# Fitting a minibinder to a DUF3617 protein

The starting design is a 63-residue minibinder with three helices, and it has no clearly defined position on its target, a DUF3617 domain-containing protein from Ponticaulis. All structures and outcomes here are computed, not measured.

Target: MRTGLLGALALVFSSTAAAQSISLTEGEWTHTRATAVHGDPEIETRTVCVTSDMSETDYTALAARFSEPLFCEPEGVTETETGASFTMNCGLGSMYRSGEGVINIQSAEAYTVEARARLNIPGSARIYSTITETATRTGDC

Starting binder: SEEMKKLYKKVAVEYDEDQEAVDEFFEVMELSKTGKGRKLSSKVIKVYLKLKLKVAKIIFLLQ

The two are predicted to dock like this:
Amino acid sequence: MRTGLLGALALVFSSTAAAQSISLTEGEWTHTRATAVHGDPEIETRTVCVTSDMSETDYTALAARFSEPLFCEPEGVTETETGASFTMNCGLGSMYRSGEGVINIQSAEAYTVEARARLNIPGSARIYSTITETATRTGDC
Amino acid sequence: SEEMKKLYKKVAVEYDEDQEAVDEFFEVMELSKTGKGRKLSSKVIKVYLKLKLKVAKIIFLLQ
Repeated sequence: MRTGLLGALALVFSSTAAAQSISLTEGEWTHTRATAVHGDPEIETRTVCVTSDMSETDYTALAARFSEPLFCEPEGVTETETGASFTMNCGLGSMYRSGEGVINIQSAEAYTVEARARLNIPGSARIYSTITETATRTGDC
Repeated sequence: SEEMKKLYKKVAVEYDEDQEAVDEFFEVMELSKTGKGRKLSSKVIKVYLKLKLKVAKIIFLLQ
């Protein structure tokens, strides 16, 4: 029996603990959000200047910013190999019921969020809105 | 909630969307809480989905 080998594998997985904080490069960032229910997505783009005060962040903050347009709050943020997964609680009486998403960090200059949220429509089949966002550093402020 | 309803109605006016459809959507939502709900028509669902996307766009752009 080789229980020591299983213990070593567990330590490898637990070494990802603690690092929910993220460092993003200062500069002008472009955010592109695509939202779809059926058919072609609607795409919106904005820019924001990330200053030194804003460059240190975390997965909970990224999830919260992503969830705000949906009137949802992130609840379970779990670190993954390349980012984090999360769920969204939209509360009773919200036009959404719930959602789930994945944050992927490509570099200090790029990340994505991919999510879907279930619409709260009485008496109908489950209908989901698919929401994706890319954030990339595109220049200096 | 009443704040959410006000927002959707304001956006519906701004984008010239069907106010009756918005009112019907929120009425059915309230009735569903008490077990008295009815099915929404496809027309009402389409108006609601359009407004939802517009509200999400506005909030995203204001972040």

Each candidate makes substitutions in the binder and is compared with the parent, the best design so far.

## 1. K57S+Q63N

Problem: What does K57S+Q63N do, shortening side chains in helix 3 and at the binder's tail?

Solution: Predicted affinity is lower, so the parent stays. Neither design settles on the target, leaving no contacts to explain the drop.

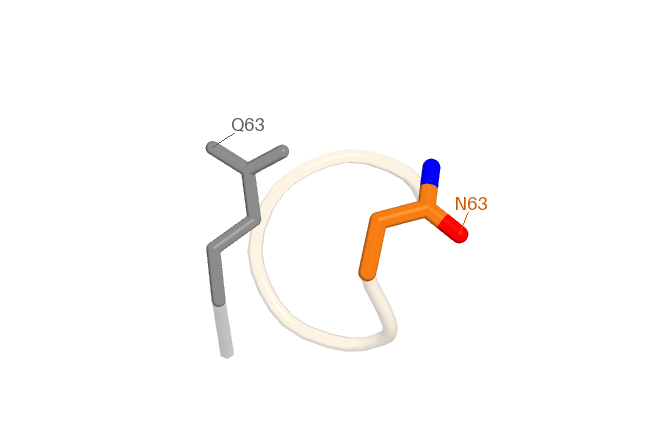
Q63N, with the old binder overlaid on the new pose and the old side chain gray, the new orange and target residues blue, though none is near enough to draw. In every panel, a dashed line is a polar contact in that particular model; the text follows the consensus of the predictions, so the two can differ.

## 2. L53R+K57H

Problem: How does L53R+K57H fare, placing an arginine and a histidine in helix 3?

Solution: It comes out behind in the prediction and is dropped. With the pose still uncertain, neither substitution can be tied to a contact.

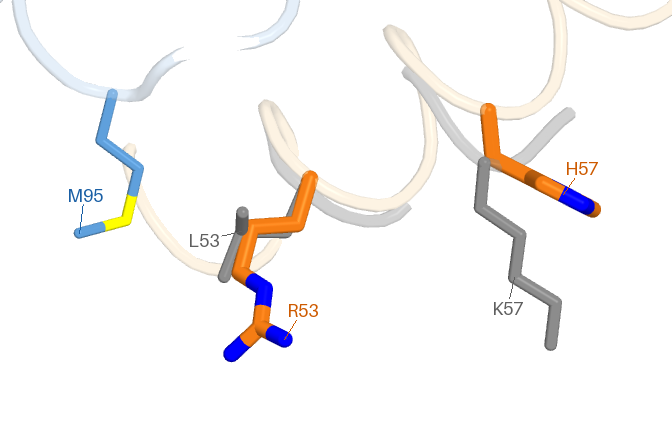
L53R+K57H near target Met95, with the old binder overlaid on the new pose.

## 3. M29V

Problem: Does M29V, a shorter, branched side chain in helix 2, make a difference?

Solution: Predicted affinity is about the same, and the parent is retained. The binder still lacks a reliable placement.

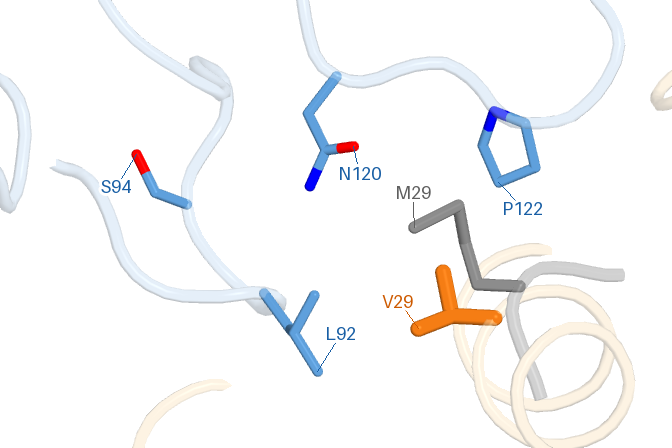
M29V with target Leu92, Ser94, Asn120 and Pro122.

## 4. F25M+L49K

Problem: What follows from F25M+L49K, removing a ring from helix 2 and adding a charge to helix 3?

Solution: The modelled interaction gets weaker, so neither is kept. No dependable pose shows why.

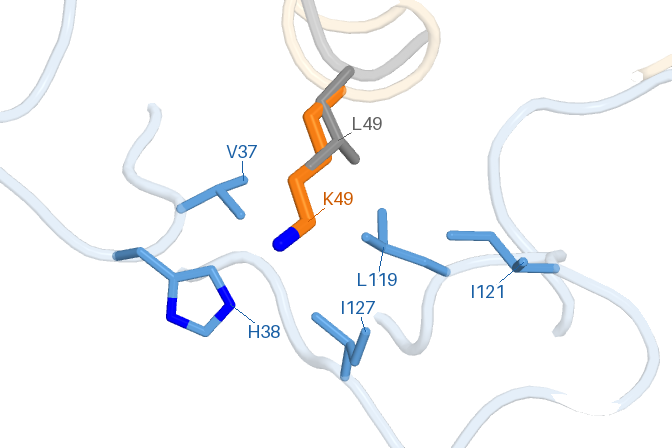
L49K with target Val37, His38, Leu119, Ile121 and Ile127.

## 5. M29L+A56Q

Problem: What about M29L+A56Q, with leucine in helix 2 and a longer, polar side chain in helix 3?

Solution: The pair is predicted to boost binding and gives a new parent. A defined pose appears: Leu29 rests on target Pro122, while Gln56 lies against target Leu70 and Tyr96 and hydrogen-bonds to the tyrosine. Both could help anchor the binder, and their contributions cannot be separated.

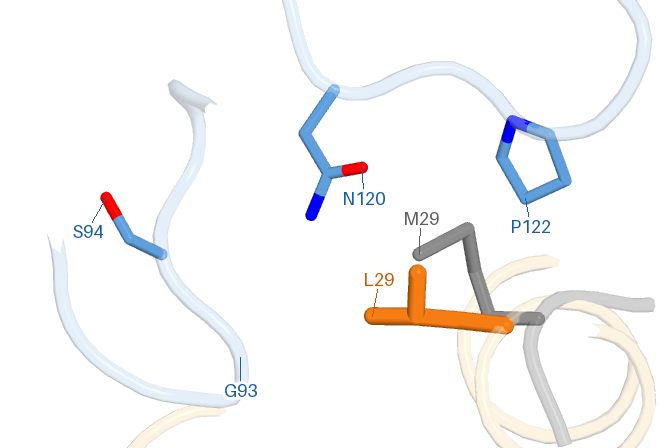
M29L with target Gly93, Ser94, Asn120 and Pro122.

## 6. L49F+L61M

Problem: How does helix 3 respond to L49F+L61M, two hydrophobic exchanges?

Solution: Predicted affinity falls, and the parent stands. Leu49 only grazes target Leu119 and Ile121, and Leu61 skims target Glu44, Thr45 and Arg46. Such light contacts do little to explain why the candidate loses its defined pose.

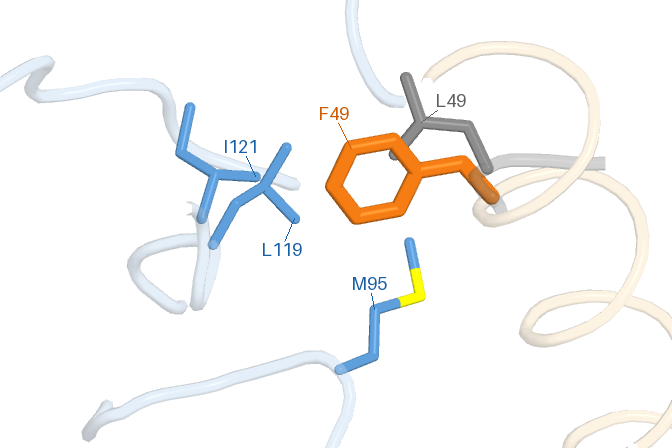
L49F with target Met95, Leu119 and Ile121.

## 7. Q56L

Problem: What happens when Q56L replaces an amide in helix 3 with a hydrocarbon?

Solution: The modelled interaction gets much weaker, and Gln56 stays. Leucine cannot reproduce its hydrogen bond to target Tyr96, and the pose becomes uncertain. This suggests the site needs a polar tip as well as packing against target Leu70 and Tyr96.

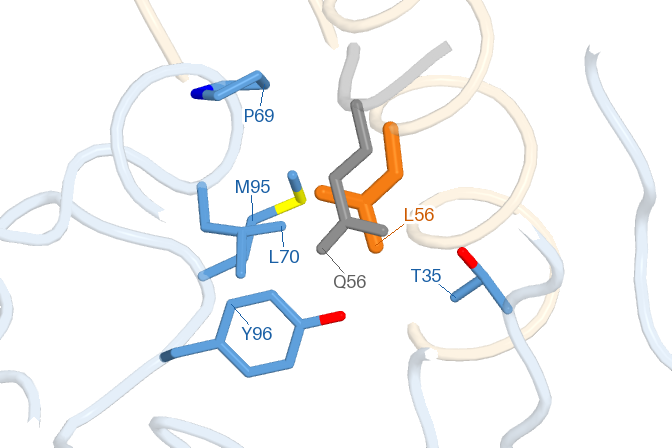
Q56L with target Pro69, Leu70, Met95 and Tyr96.

## 8. L40A

Problem: What is the effect of L40A, trimming the loop before helix 3?

Solution: It is predicted to diminish binding and is discarded. Leu40 covers target Pro122, whereas alanine makes no lasting contact. Binder Lys39, Leu49 and Lys52 pick up target Gly123, Val37 and Tyr96 respectively, apparently without making up the loss.

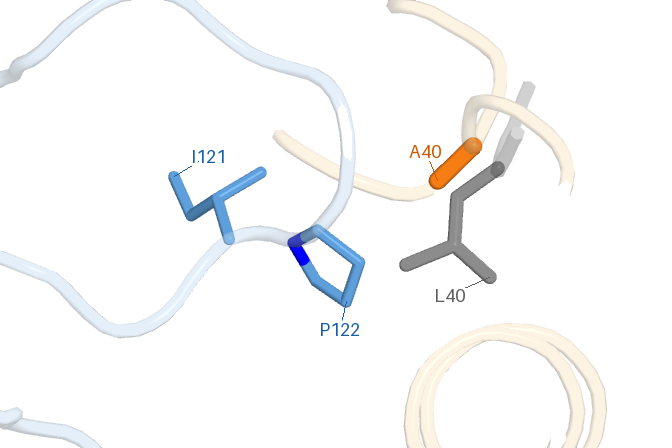
L40A with target Ile121 and Pro122.

## 9. F60Y

Problem: How much does F60Y matter, adding one hydroxyl near the end of helix 3?

Solution: Predicted affinity is far lower, so the parent stays. Phe60 nestles among target His31, Arg33, Glu44, Thr45, Arg46 and Pro69; with tyrosine there is no reliable pose. The site may have no room for the hydroxyl.

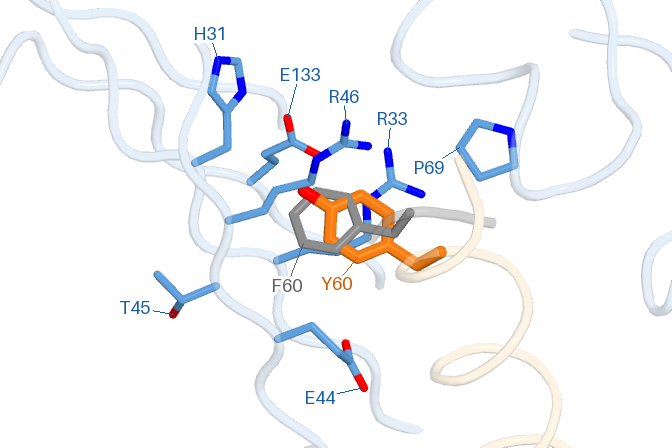
F60Y with target His31, Arg33, Glu44, Arg46 and Pro69.

## 10. F60K

Problem: And F60K, which puts a flexible, charged chain there?

Solution: This candidate falls far behind in the prediction and is dropped, its placement uncertain. Although target Glu44 offers an opposite charge, Arg33 and Arg46 also line the site, and lysine probably cannot replace the ring's broad packing surface.

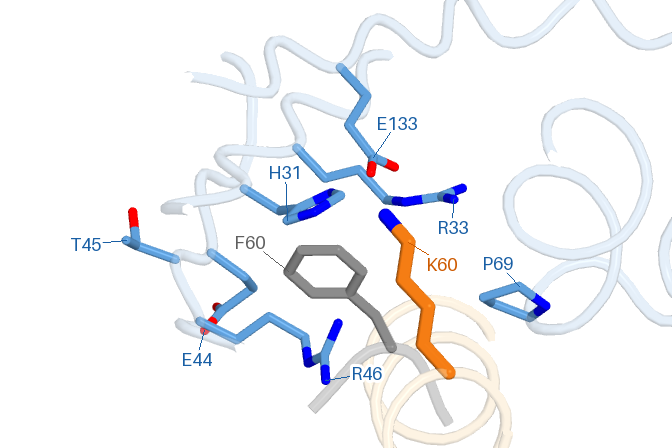
F60K overlaid on the parent's pose, with target His31, Arg33, Glu44 and Arg46.

## 11. Y48I

Problem: What comes of Y48I, exchanging an aromatic side chain in helix 3 for an aliphatic one?

Solution: The modelled interaction gets stronger, and Ile48 is carried forward. Both residues touch target Met95, but binder Phe25 now reaches it too. The smaller side chain may let its neighbors close around the methionine.

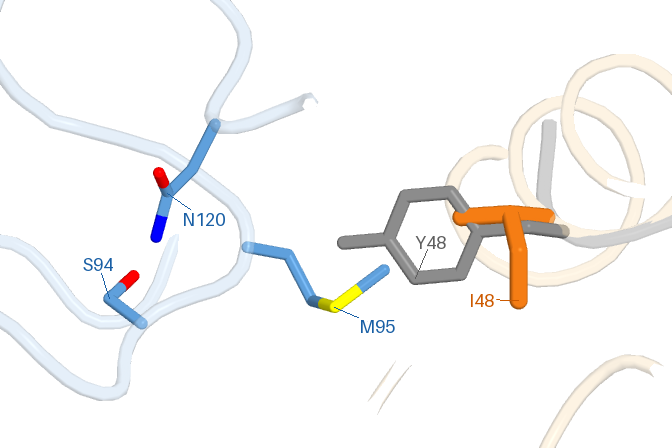
Y48I with target Ser94, Met95 and Asn120.

## 12. Q63W

Problem: How does a large ring at the binder's tail, Q63W, fare?

Solution: It is predicted to diminish binding sharply, so Gln63 remains. Glutamine hydrogen-bonds to target Arg65, including its backbone, and to Glu68, while leaning on Pro69. Tryptophan leaves the pose undefined, plausibly because it cannot both donate and accept as the amide does.

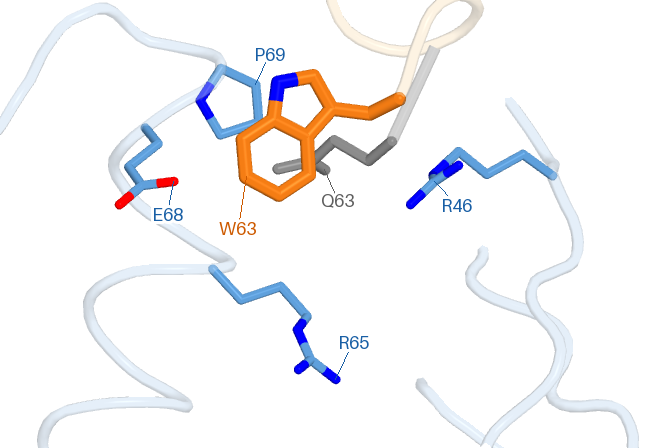
Q63W with target Arg46, Arg65, Glu68 and Pro69.

## 13. V55I

Problem: What does one extra carbon in helix 3, V55I, do?

Solution: Predicted affinity is higher, making this the parent. Valine touches target Phe71, while isoleucine spans Phe71 and Met95, probably filling this hydrophobic patch better. Binder Gln56 also gains Met95, though Phe25 loses it and Leu53 leaves target Glu42.

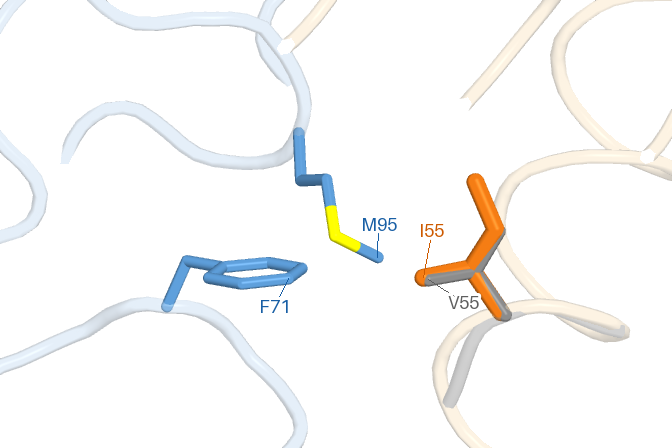
V55I with target Phe71 and Met95.

## 14. M4I+K57R

Problem: What results from M4I+K57R, conservative exchanges in helices 1 and 3?

Solution: The pair comes out far behind in the prediction and is discarded. Arg57 keeps lysine's contact with target Glu44 and adds a salt bridge, but Ile4 trades methionine's contacts with target Phe71 and Ser94 for Gly93. Lost packing may outweigh the bridge, though neither substitution is tested alone.

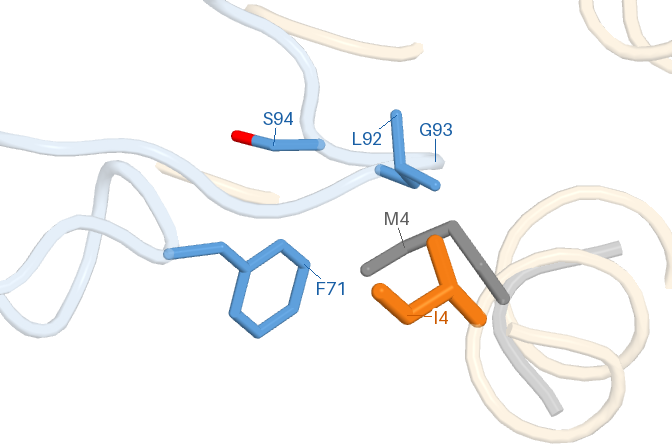
M4I with target Phe71, Leu92, Gly93 and Ser94.

## 15. F60W

Problem: How does F60W, a larger aromatic in helix 3, compare?

Solution: The modelled interaction weakens greatly, and Phe60 stays. The parent's packing and its backbone hydrogen bond to target Arg46 give way to an uncertain pose. With tyrosine and lysine also unfavorable, the site seems to select closely for phenylalanine's size and nonpolar face.

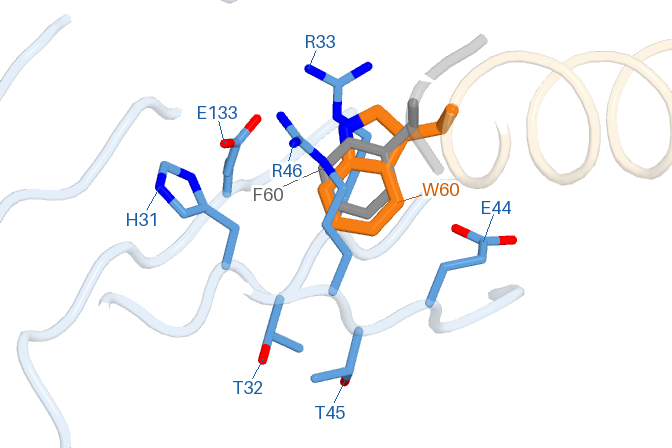
F60W with target His31, Arg33, Glu44, Arg46 and Glu133.

## 16. K52R+F60A

Problem: What does K52R+F60A bring, enlarging one helix 3 side chain and shrinking another?

Solution: Predicted affinity drops steeply, so the parent holds. Lys52 touches target Met95 and Leu119 and hydrogen-bonds to the Met95 backbone, but the candidate has no settled pose. Removing the Phe60 ring is a plausible cause, although Arg52 may contribute.

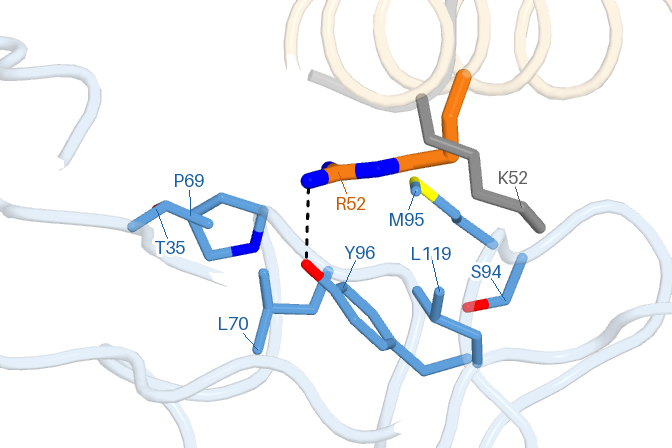
K52R with target Leu70, Met95, Tyr96 and Leu119.

## 17. K52M

Problem: What if K52M removes a charge from the middle of helix 3?

Solution: It comes out ahead in the prediction and becomes the parent. Methionine gives up the hydrogen bond to target Met95, but keeps the packing with Met95 and Leu119 and adds Tyr96. These hydrophobic surroundings probably suit an uncharged chain. Elsewhere, binder Phe25 and Leu53 regain target Met95 and Glu42, Gln56 shifts from Met95 to Pro69, and Phe60 loses Pro69.

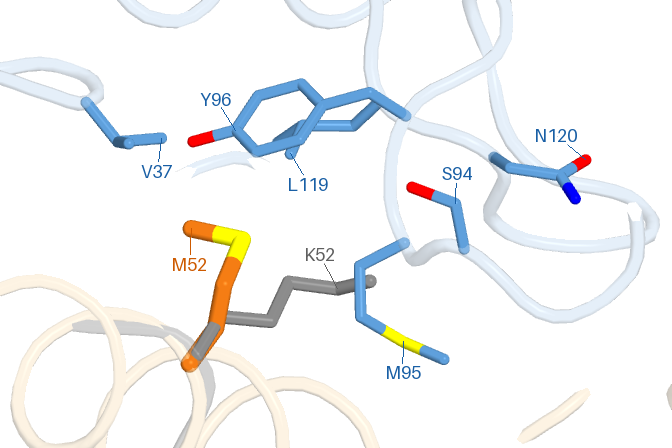
K52M with target Val37, Met95, Tyr96 and Leu119.

## 18. I45V+M52V

Problem: How do two smaller side chains in helix 3, I45V+M52V, perform?

Solution: Together they are predicted to boost binding, and both are kept. Val45 still touches target Ile121, and Val52 retains target Met95, Tyr96 and Leu119. Binder Ile48, Leu53 and Ile55 pick up target Ile121, Val37 and Met95 respectively, while Phe25 loses Met95. The helix may sit more snugly, but neither valine can be credited alone.

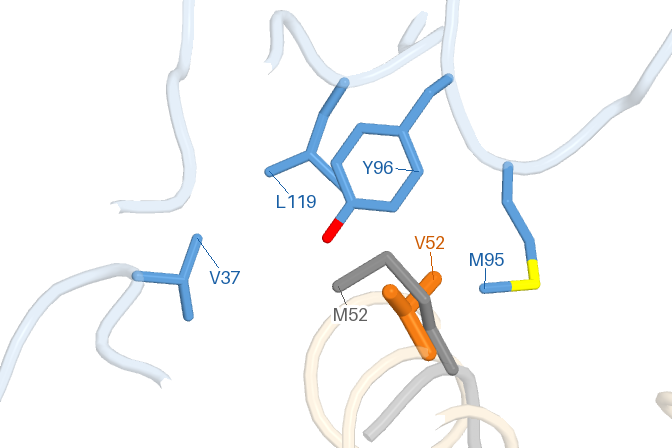
M52V with target Val37, Met95, Tyr96 and Leu119.

## 19. Q63E

Problem: What happens when Q63E turns the tail's amide into an acid?

Solution: Predicted affinity is lower, and the parent stays. Glutamate keeps the backbone hydrogen bond to target Arg46 and the contact with Pro69, but loses the bonds to Arg65 and Glu68. It also brings a negative charge near Glu68, a likely source of repulsion. Binder Gln56 gains a hydrogen bond to target Thr35, while Leu49, Val52 and Ile59 each lose a contact.

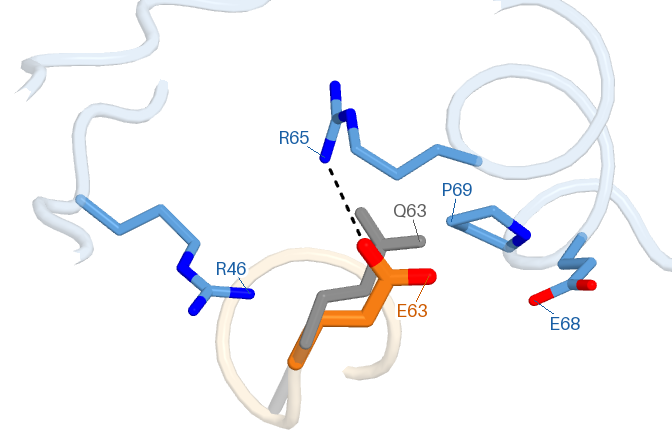
Q63E with target Arg46, Arg65, Glu68 and Pro69.

## What this target wants

The best design is candidate 18, carrying M29L+I45V+Y48I+K52V+V55I+A56Q. Its predicted affinity is far higher than the start's, and its modelled interface is well defined.

Final binder: SEEMKKLYKKVAVEYDEDQEAVDEFFEVLELSKTGKGRKLSSKVVKVILKLVLKIQKIIFLLQ

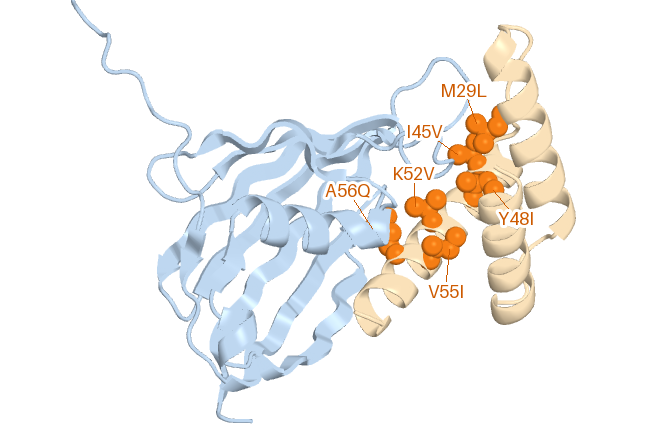
The whole final complex, with the target pale blue, the binder pale orange and side chains that differ from the start as orange spheres.

The predictions favor an interface carried mainly by helix 3. Compact aliphatic side chains at binder positions 45, 48, 49, 52, 53 and 55 cover target Val37, Met95, Tyr96, Leu119 and Ile121. On either side, binder Phe25, Val28, Leu29 and Leu40 gather around target Pro122, while Met4, Leu7 and Ile59 meet target Phe71.

Three binder positions look especially selective. Position 56 favors glutamine, which hydrogen-bonds to target Tyr96. Position 60 favors phenylalanine, set among target His31, Arg33, Glu44, Thr45 and Arg46. Position 63 favors a neutral amide that bonds to both target Arg65 and Glu68.

The predictions argue against leucine at 56, larger or charged residues at 60, bulk or negative charge at 63, and trimming Leu40 to alanine. They also prefer a hydrophobic side chain to lysine at 52, even at the cost of a hydrogen bond.